The site on this polymer-forming cytoskeletal protein from Myxococcota poses a problem of mixed chemistry. Its strands expose valines and a threonine among glutamates, a histidine and an arginine, and its loops are rich in glycine and aspartate. A binder has to cover the nonpolar patches without stranding the charges beside them. All structures and outcomes here are computed, and none has been measured.

The target sequence: MVRGRLDGKGDLRVEGVLEGELDLEGDVAVGPDGTLVGPLRARSIEVAGEVHGDVLAGDTVAIRAGGRVQGDVRARRIAIDDGAALHGGIEMDFDLEEDEEARR

The starting nanobody: QVQLQESGGGLVQPGGSLRLSCAASGSISSIDAVGWYRQAPGKQREPVAISLSGGRLVYAEPVKGRFTISRDNAQNKVYLQMNSLKPEDTAVYYCWLYDRYLRRFSWGQGTQVTVSS

Modelled complex:
């Protein structure tokens, strides 16, 4: 379990319970057995488990079958598969596109 | 800003039960996630139980079947019923909540649980 803030450039896969803030430059996957409570910021985000908090991706958010997000989702592209659930708002944000390019 | 205060800890024999209570200073009816974690001396903090909106409950494997989390939104309290206690359950137990609107965690002060012969 991680509590507090985790940031960095790498990728992360959440397979258990994690409460706190995540701010990564890479990709985050919340696996089918994963539960994340708190805000999630990353480049691309895949949810097959549960997220309770806002989800902000610089590129893509994908909510897979069985995945569940309780919170607002912001990304350039958002995919919600059959059998996924989203309880919150969806926003497309072109400012995230500029920030991603600046990091290159 | 919601403040949290735990109570109900103490000394209990193996096999015994305790009920922890966590009193919140404000409404928890709109709070998406409330939970408990514990920390024993010299060990990492570990999750115990989470109560999510919609009635979903998540338990850490070592406590499944023995612990039950509940909340009383009318009284702004979160409970942890702990049955069949073992020496390995000895720890300080903390409640917490995540306020999605304020985007902020609130953390309790902790209550000691000691399971000893």
């Amino acid at each position: 379990m991680v509590r507090g803030r985790l940031d960095g450039k790498g990728d992360l896969r959440v397979e258990g319970v994690l409460e706190g803030e995540l701010d990564l430059e890479g990709d985050v996957a919340v696996g089918p057995d994963g539960t994340l409570v708190g805000p999630l910021r990353a480049r691309s985000i895949e949810v097959a488990g549960e997220v309770h908090g806002d989800v902000l991706a610089g590129d893509t958010v994908a909510i897979r079958a069985g995945g569940r997000v309780q919170g607002d989702v912001r990304a350039r592209r958002i995919a919600i598969d059959d059998g996924a659930a989203l309880h919150g708002g969806i926003e497309m944000d072109f400012d995230l596109e500029e920030d991603e390019e600046a990091r290159r | 800003q919601v403040q949290l205060q735990e109570s109900g800890g103490g000394l209990v024999q193996p096999g015994g039960s305790l009920r922890l209570s966590c009193a919140a200073s404000g409404s928890i009816s709109s709070i998406d996630a409330v939970g408990w974690y514990r920390q024993a001396p010299g060990k990492q903090r570990e999750p115990v139980a989470i109560s999510l909106s919609g009635g979903r409950l998540v338990y850490a494997e070592p406590v499944k079947g023995r612990f039950t989390i509940s909340r009383d939104n009318a009284q702004n309290k979160v409970y942890l019923q702990m049955n069949s206690l073992k020496p390995e359950d000895t720890a300080v137990y903390y409640c917490w909540l995540y306020d999605r609107y304020l985007r902020r965690f609130s953390w309790g002060q902790g209550t000691q649980v000691t399971v000893s012969s």

Numbering runs sequentially along each chain and follows no antibody scheme. Each mutant is made from, and compared with, the working design, the best one so far.

The first mutant, Val58→Pro in CDR2, ranks higher. The valine only grazes target Val17 and Thr35, whereas the proline rests against Thr35, and its rigid ring may steady this stretch of backbone. Framework Arg45 also trades an unfavorable approach to target Arg3 for a salt bridge with target Glu19. Pro58 joins the working design.

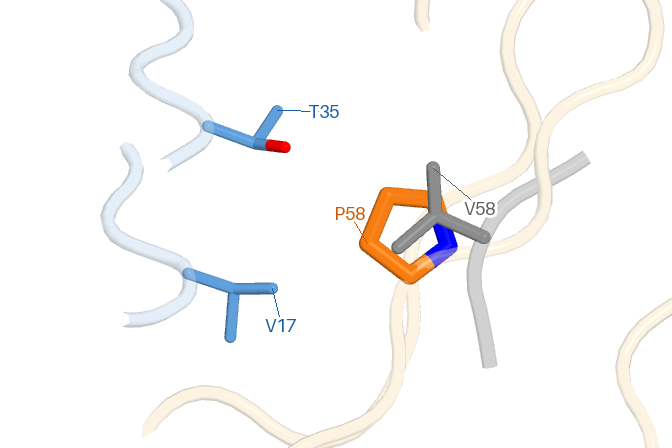
Val58→Pro beside target Val17 and Thr35, with the old side chain gray, the new one orange and target residues blue. Throughout, dashed lines are the polar contacts of just the one model drawn; only those that persist from model to model count as bonds in the text.

With Ile50→Val, also in CDR2, the modelled interaction gets stronger. The isoleucine lies against target Val37, and the shorter valine only brushes Val37 and Val17, so local contact does not explain the gain. Framework Trp107 now reaches target Glu19, perhaps because the nanobody settles differently. Val50 is kept.

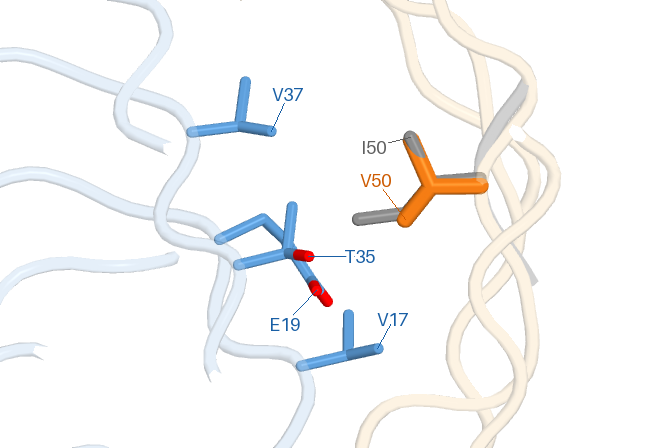
Ile50→Val with target Val17, Glu19, Thr35 and Val37.

Tyr98→Phe in CDR3 is predicted to impair binding. The ring still covers target Val37, Gly38 and Pro39 and adds Gly53, though binder Trp107 loses target Glu19. The missing hydroxyl has no evident hydrogen-bond partner, so the contacts say little about why it matters. Tyr98 stays.

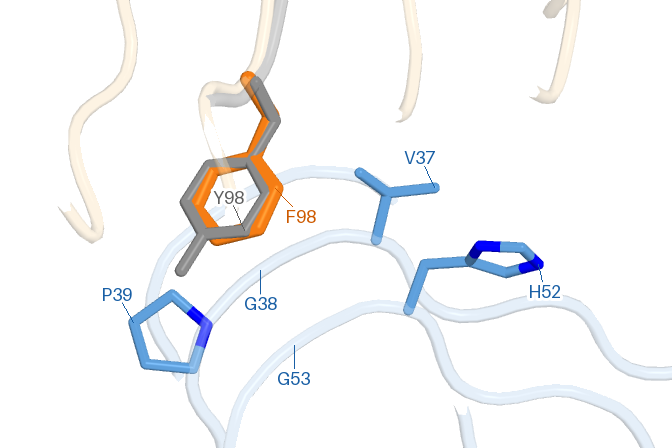
Tyr98→Phe with target Val37, Gly38, Pro39, His52 and Gly53.

Phe105→Met, further along CDR3, ranks far lower. The phenylalanine spans target Glu19, Gly20, Glu21, Val37 and Gly38, while methionine keeps the Glu19 to Glu21 stretch but lets go of Val37 and Gly38. Binder Pro58 also leaves target Thr35. Glycines expose flat backbone, which a broad ring probably covers better than a flexible chain can.

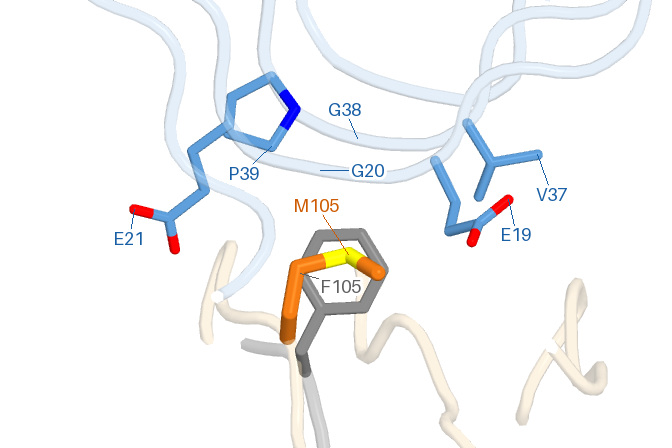
Phe105→Met with target Glu19 to Glu21 and Val37 to Pro39.

For Tyr59→Leu + Tyr98→Arg, the modelled interaction gets much weaker. The mutant has no reliable placement, so there are no new contacts to read. Tyr59 in CDR2 only skims target Val17, whereas Tyr98 covers Val37 to Pro39. That makes the charge at 98 the likelier cause, but this pair cannot separate the swaps.

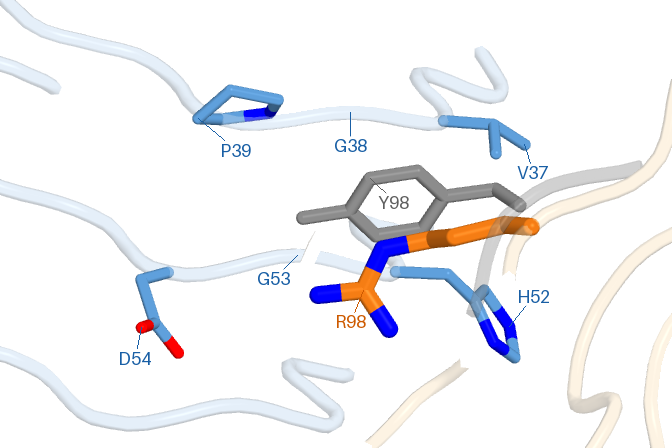
Tyr98→Arg, overlaid on the earlier design's pose, with target Val37 to Pro39 and His52 to Asp54.

Tyr59→Arg + Arg100→Thr is predicted to improve binding. In place of the tyrosine's glancing contact, Arg59 forms a salt bridge with target Glu50, lies against Gly49 and hydrogen-bonds to the backbone of Pro32, Ala48 and Gly66. Guanidinium suits such a spot, with an acid and backbone carbonyls within reach. In CDR3, Thr100 gives up the arginine's contact with target Gln70 and Gly71 and hydrogen-bonds to target His52. That histidine also exchanges its bond to binder Asp32 for one to the backbone of binder Ile31. The credit cannot be divided, and both swaps enter the working design.

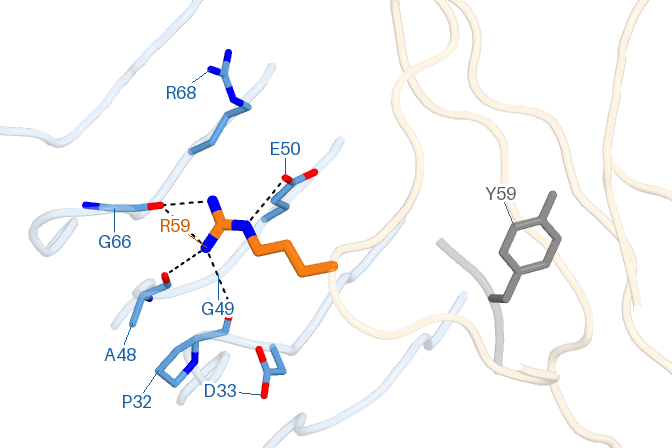
Tyr59→Arg, with the old binder overlaid on the new pose, near target Pro32, Ala48, Gly49, Glu50 and Gly66.

Arg103→Tyr in CDR3 ranks far lower. The arginine forms salt bridges with target Asp54 and Asp72, and with tyrosine the complex has no dependable geometry. A bulky neutral ring is presumably a poor match for these carboxylates, though lost charge and added bulk are confounded.

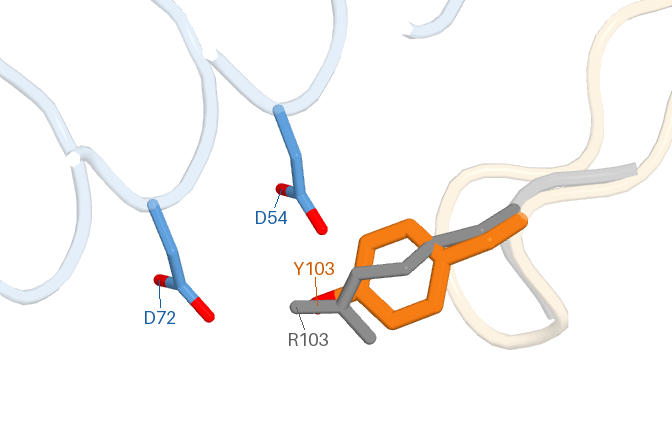
Arg103→Tyr, overlaid on the earlier design's pose, with target Asp54 and Asp72.

A large drop in rank follows Ile31→His + Leu52→Tyr. In the working design, Ile31 in CDR1 bonds to target His52 through its backbone, and Leu52 in CDR2 sits against target Thr35. The mutant cannot be placed with confidence. Either ring might crowd the interface, and the pair does not tell us which.

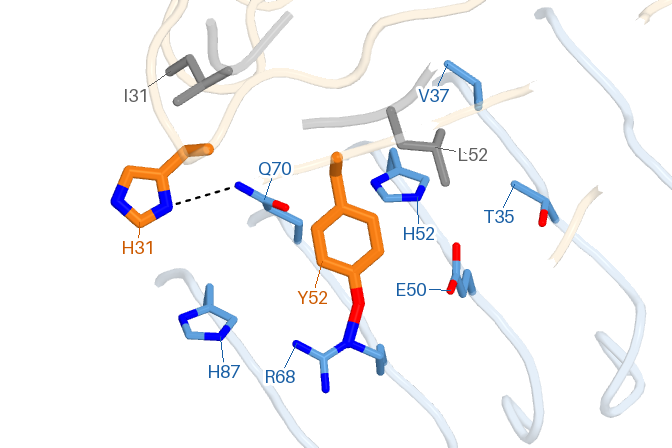
Ile31→His + Leu52→Tyr with target Thr35, Val37, Glu50, His52, Arg68 and Gln70.

Ile31→Thr + Arg56→Asp makes the modelled interaction much weaker. Thr31 preserves the backbone bond to target His52. In CDR2, Arg56 has a salt bridge to target Glu50 despite lying against target Arg68, but the aspartate finds no lasting partner. Binder Arg59 also loses its bonds to target Pro32 and Ala48. Putting an acid near Glu50 is the more plausible problem, though it is not isolated.

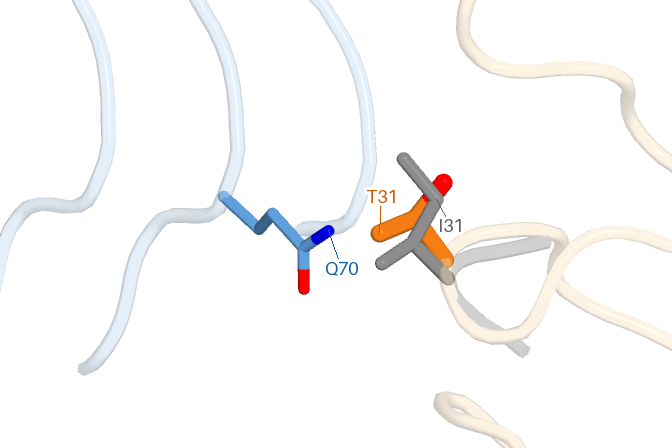
Ile31→Thr beside target Gln70.

Ile31→Gln + Pro58→Tyr is predicted to impair binding severely. Gln31 keeps the backbone bond to target His52 and adds a hydrogen bond to Gln70. Tyr58 retains target Thr35, leaves Val17 and hydrogen-bonds to Glu50. Meanwhile binder Leu52 slips off target Thr35, and binder Arg59 loses its bonds to target Pro32 and Ala48. The new bonds appear not to pay for a disturbed CDR2.

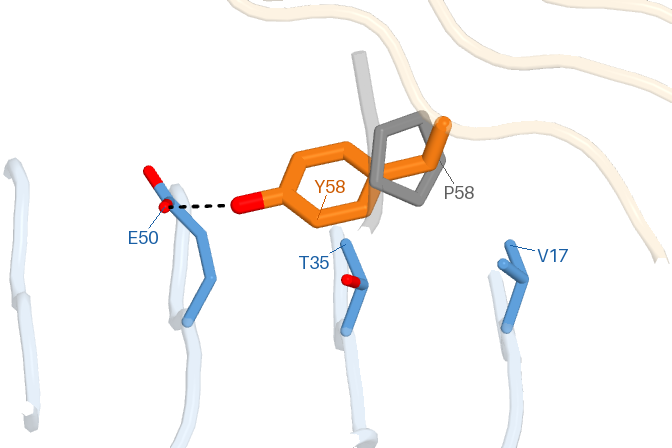
Pro58→Tyr with target Val17, Thr35 and Glu50.

Tyr98→Leu ranks far below the working design. By now the tyrosine touches target His52 as well as Val37, Gly38 and Pro39, and the leucine mutant has no well-defined binding mode. Hydrophobicity alone seems insufficient, probably because a branched chain lacks the ring's reach and flat face.

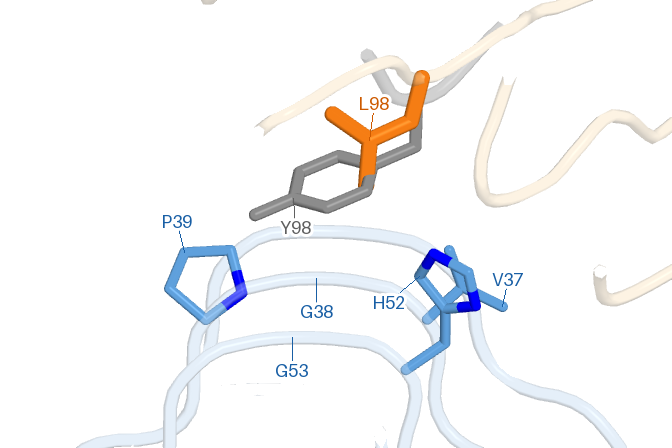
Tyr98→Leu, overlaid on the earlier design's pose, with target Val37 to Pro39, His52 and Gly53.

With Leu52→Asp, the modelled interaction weakens greatly. The leucine's contact with target Thr35 gives way to an uncertain placement of the whole nanobody. A carboxylate here would be costly to desolvate and would lie near target Glu50, either of which could explain the result.

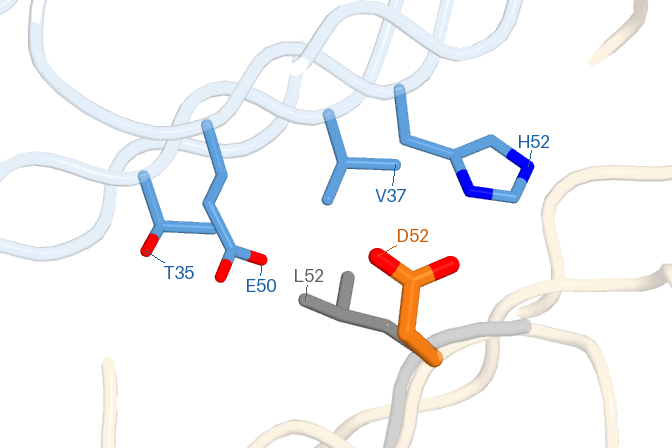
Leu52→Asp, overlaid on the earlier design's pose, with target Thr35, Val37, Glu50 and His52.

Arg59→Tyr + Arg103→Gly ranks lower. Tyr59 merely grazes target Val17, giving up the Glu50 salt bridge and the backbone bonds, and Gly103 holds neither Asp54 nor Asp72 on the target. Yet the drop is smaller than with Arg103→Tyr alone, which suggests that the ring at 103 costs something beyond the lost charge.

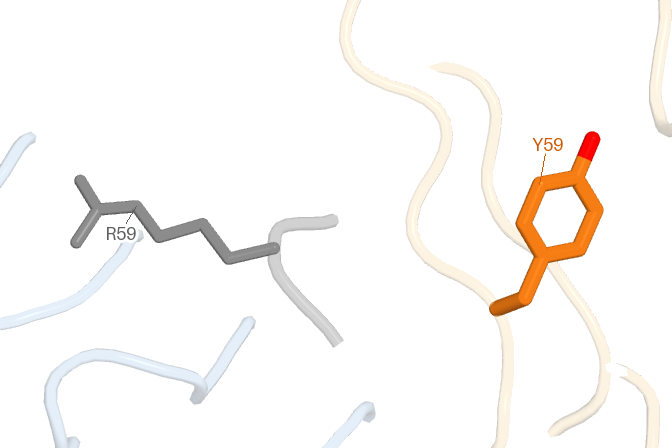
Arg59→Tyr, with the old binder overlaid on the new pose and no target residue near enough to draw.

Tyr98→Arg + Phe105→Met is predicted to impair binding greatly. Both original rings lie over target Val37 and Gly38, and without them no convincing complex emerges. Methionine at 105 is already very costly alone in an earlier design, so this adds little about the arginine.

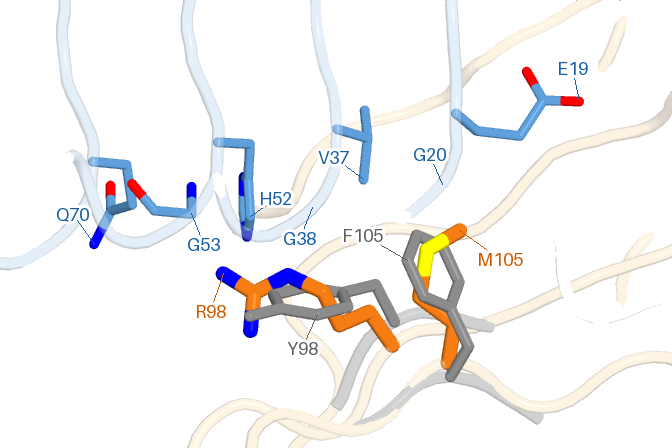
Tyr98→Arg + Phe105→Met, overlaid on the earlier design's pose, with target Glu19, Gly20, Val37, Gly38 and His52.

The modelled interaction gets weaker with Pro58→Val + Arg59→Tyr, which restores the starting residues at both positions. Val58 keeps target Val17 but loses Thr35, and Tyr59 again forfeits the polar network around target Glu50. Thr100 remains in the binder but does not make up the difference, supporting the value of Pro58 and Arg59 as a pair.

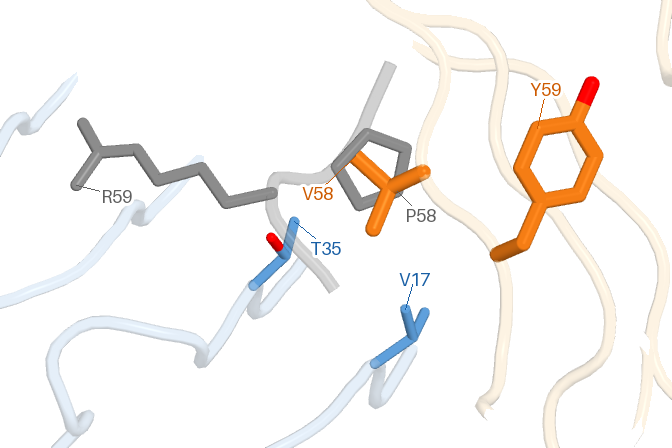
Pro58→Val + Arg59→Tyr, with the old binder overlaid on the new pose, near target Val17 and Thr35.

Tyr98→Arg by itself ranks far lower. The ring's cover of target Val37 to Pro39 and His52 is replaced by no trustworthy arrangement. This swap is therefore enough to cause a large loss, presumably because a flexible charged chain suits this largely nonpolar patch poorly.

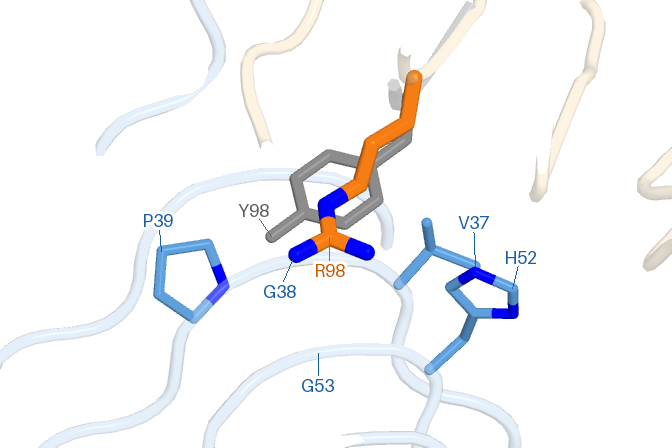
Tyr98→Arg, overlaid on the earlier design's pose, with target Val37 to Pro39, His52 and Gly53.

Leu52→Gly is predicted to impair binding sharply. It removes the side chain that meets target Thr35 and leaves the nanobody's position unresolved. Since glycine adds no charge, repulsion cannot be the whole story at 52. Leucine's nonpolar bulk, or its support of CDR2, probably matters in itself.

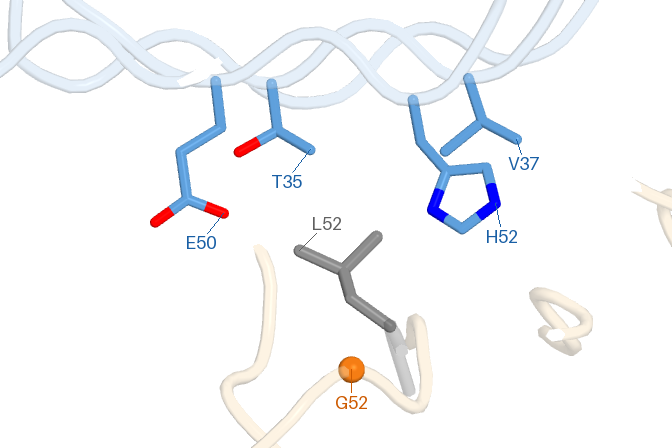
Leu52→Gly, overlaid on the earlier design's pose, with target Thr35, Val37, Glu50 and His52.

Under Arg103→Pro + Phe105→Leu, the modelled interaction becomes far weaker. The swaps remove the charge facing target Asp54 and Asp72 and the ring over target Gly20, Val37 and Gly38, and no credible docking remains. Proline may also distort CDR3, but the effects cannot be separated.

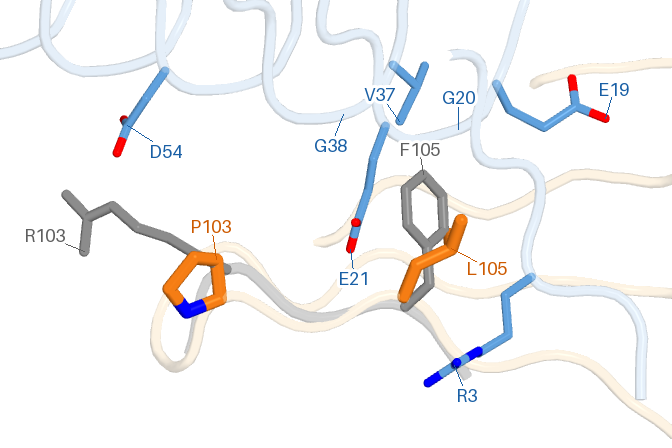
Arg103→Pro + Phe105→Leu, overlaid on the earlier design's pose, with target Glu19 to Glu21, Val37, Gly38 and Asp54.

The best design overall carries Ile50→Val + Val58→Pro + Tyr59→Arg + Arg100→Thr. It ranks far higher than the start, and its interface is predicted with confidence.

Its sequence: QVQLQESGGGLVQPGGSLRLSCAASGSISSIDAVGWYRQAPGKQREPVAVSLSGGRLPRAEPVKGRFTISRDNAQNKVYLQMNSLKPEDTAVYYCWLYDTYLRRFSWGQGTQVTVSS

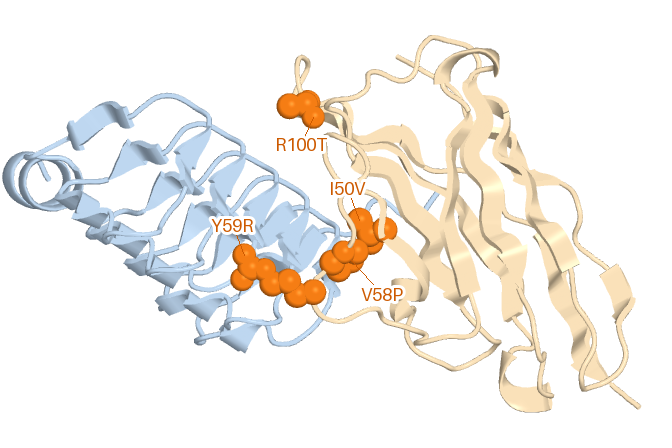
The final complex, with the target pale blue, the binder pale orange and side chains that differ from the start as orange spheres.

For this target, the predictions favor aromatic cover over Val37 and the neighboring glycines, from binder Tyr98 and Phe105 alongside the unvaried Trp96. They favor modest nonpolar side chains facing target Val17 and Thr35, namely binder Val50, Leu52 and Pro58. Around this center they favor arginines that meet the target's acids: 56 and 59 at Glu50, 103 at Asp54 and Asp72, and the unvaried 45 at Glu19. Target His52 takes hydrogen bonds from binder Thr100 and the backbone of residue 31. The support for binder positions 31, 56, 59 and 100 comes only from combined swaps.

The predictions disfavor replacing the binder's rings at 98 or 105, even with phenylalanine at 98, as well as an acid or glycine at 52 and tyrosine at 103. They also caution against buying new hydrogen bonds at the expense of those binder Arg59 makes to the target's backbone.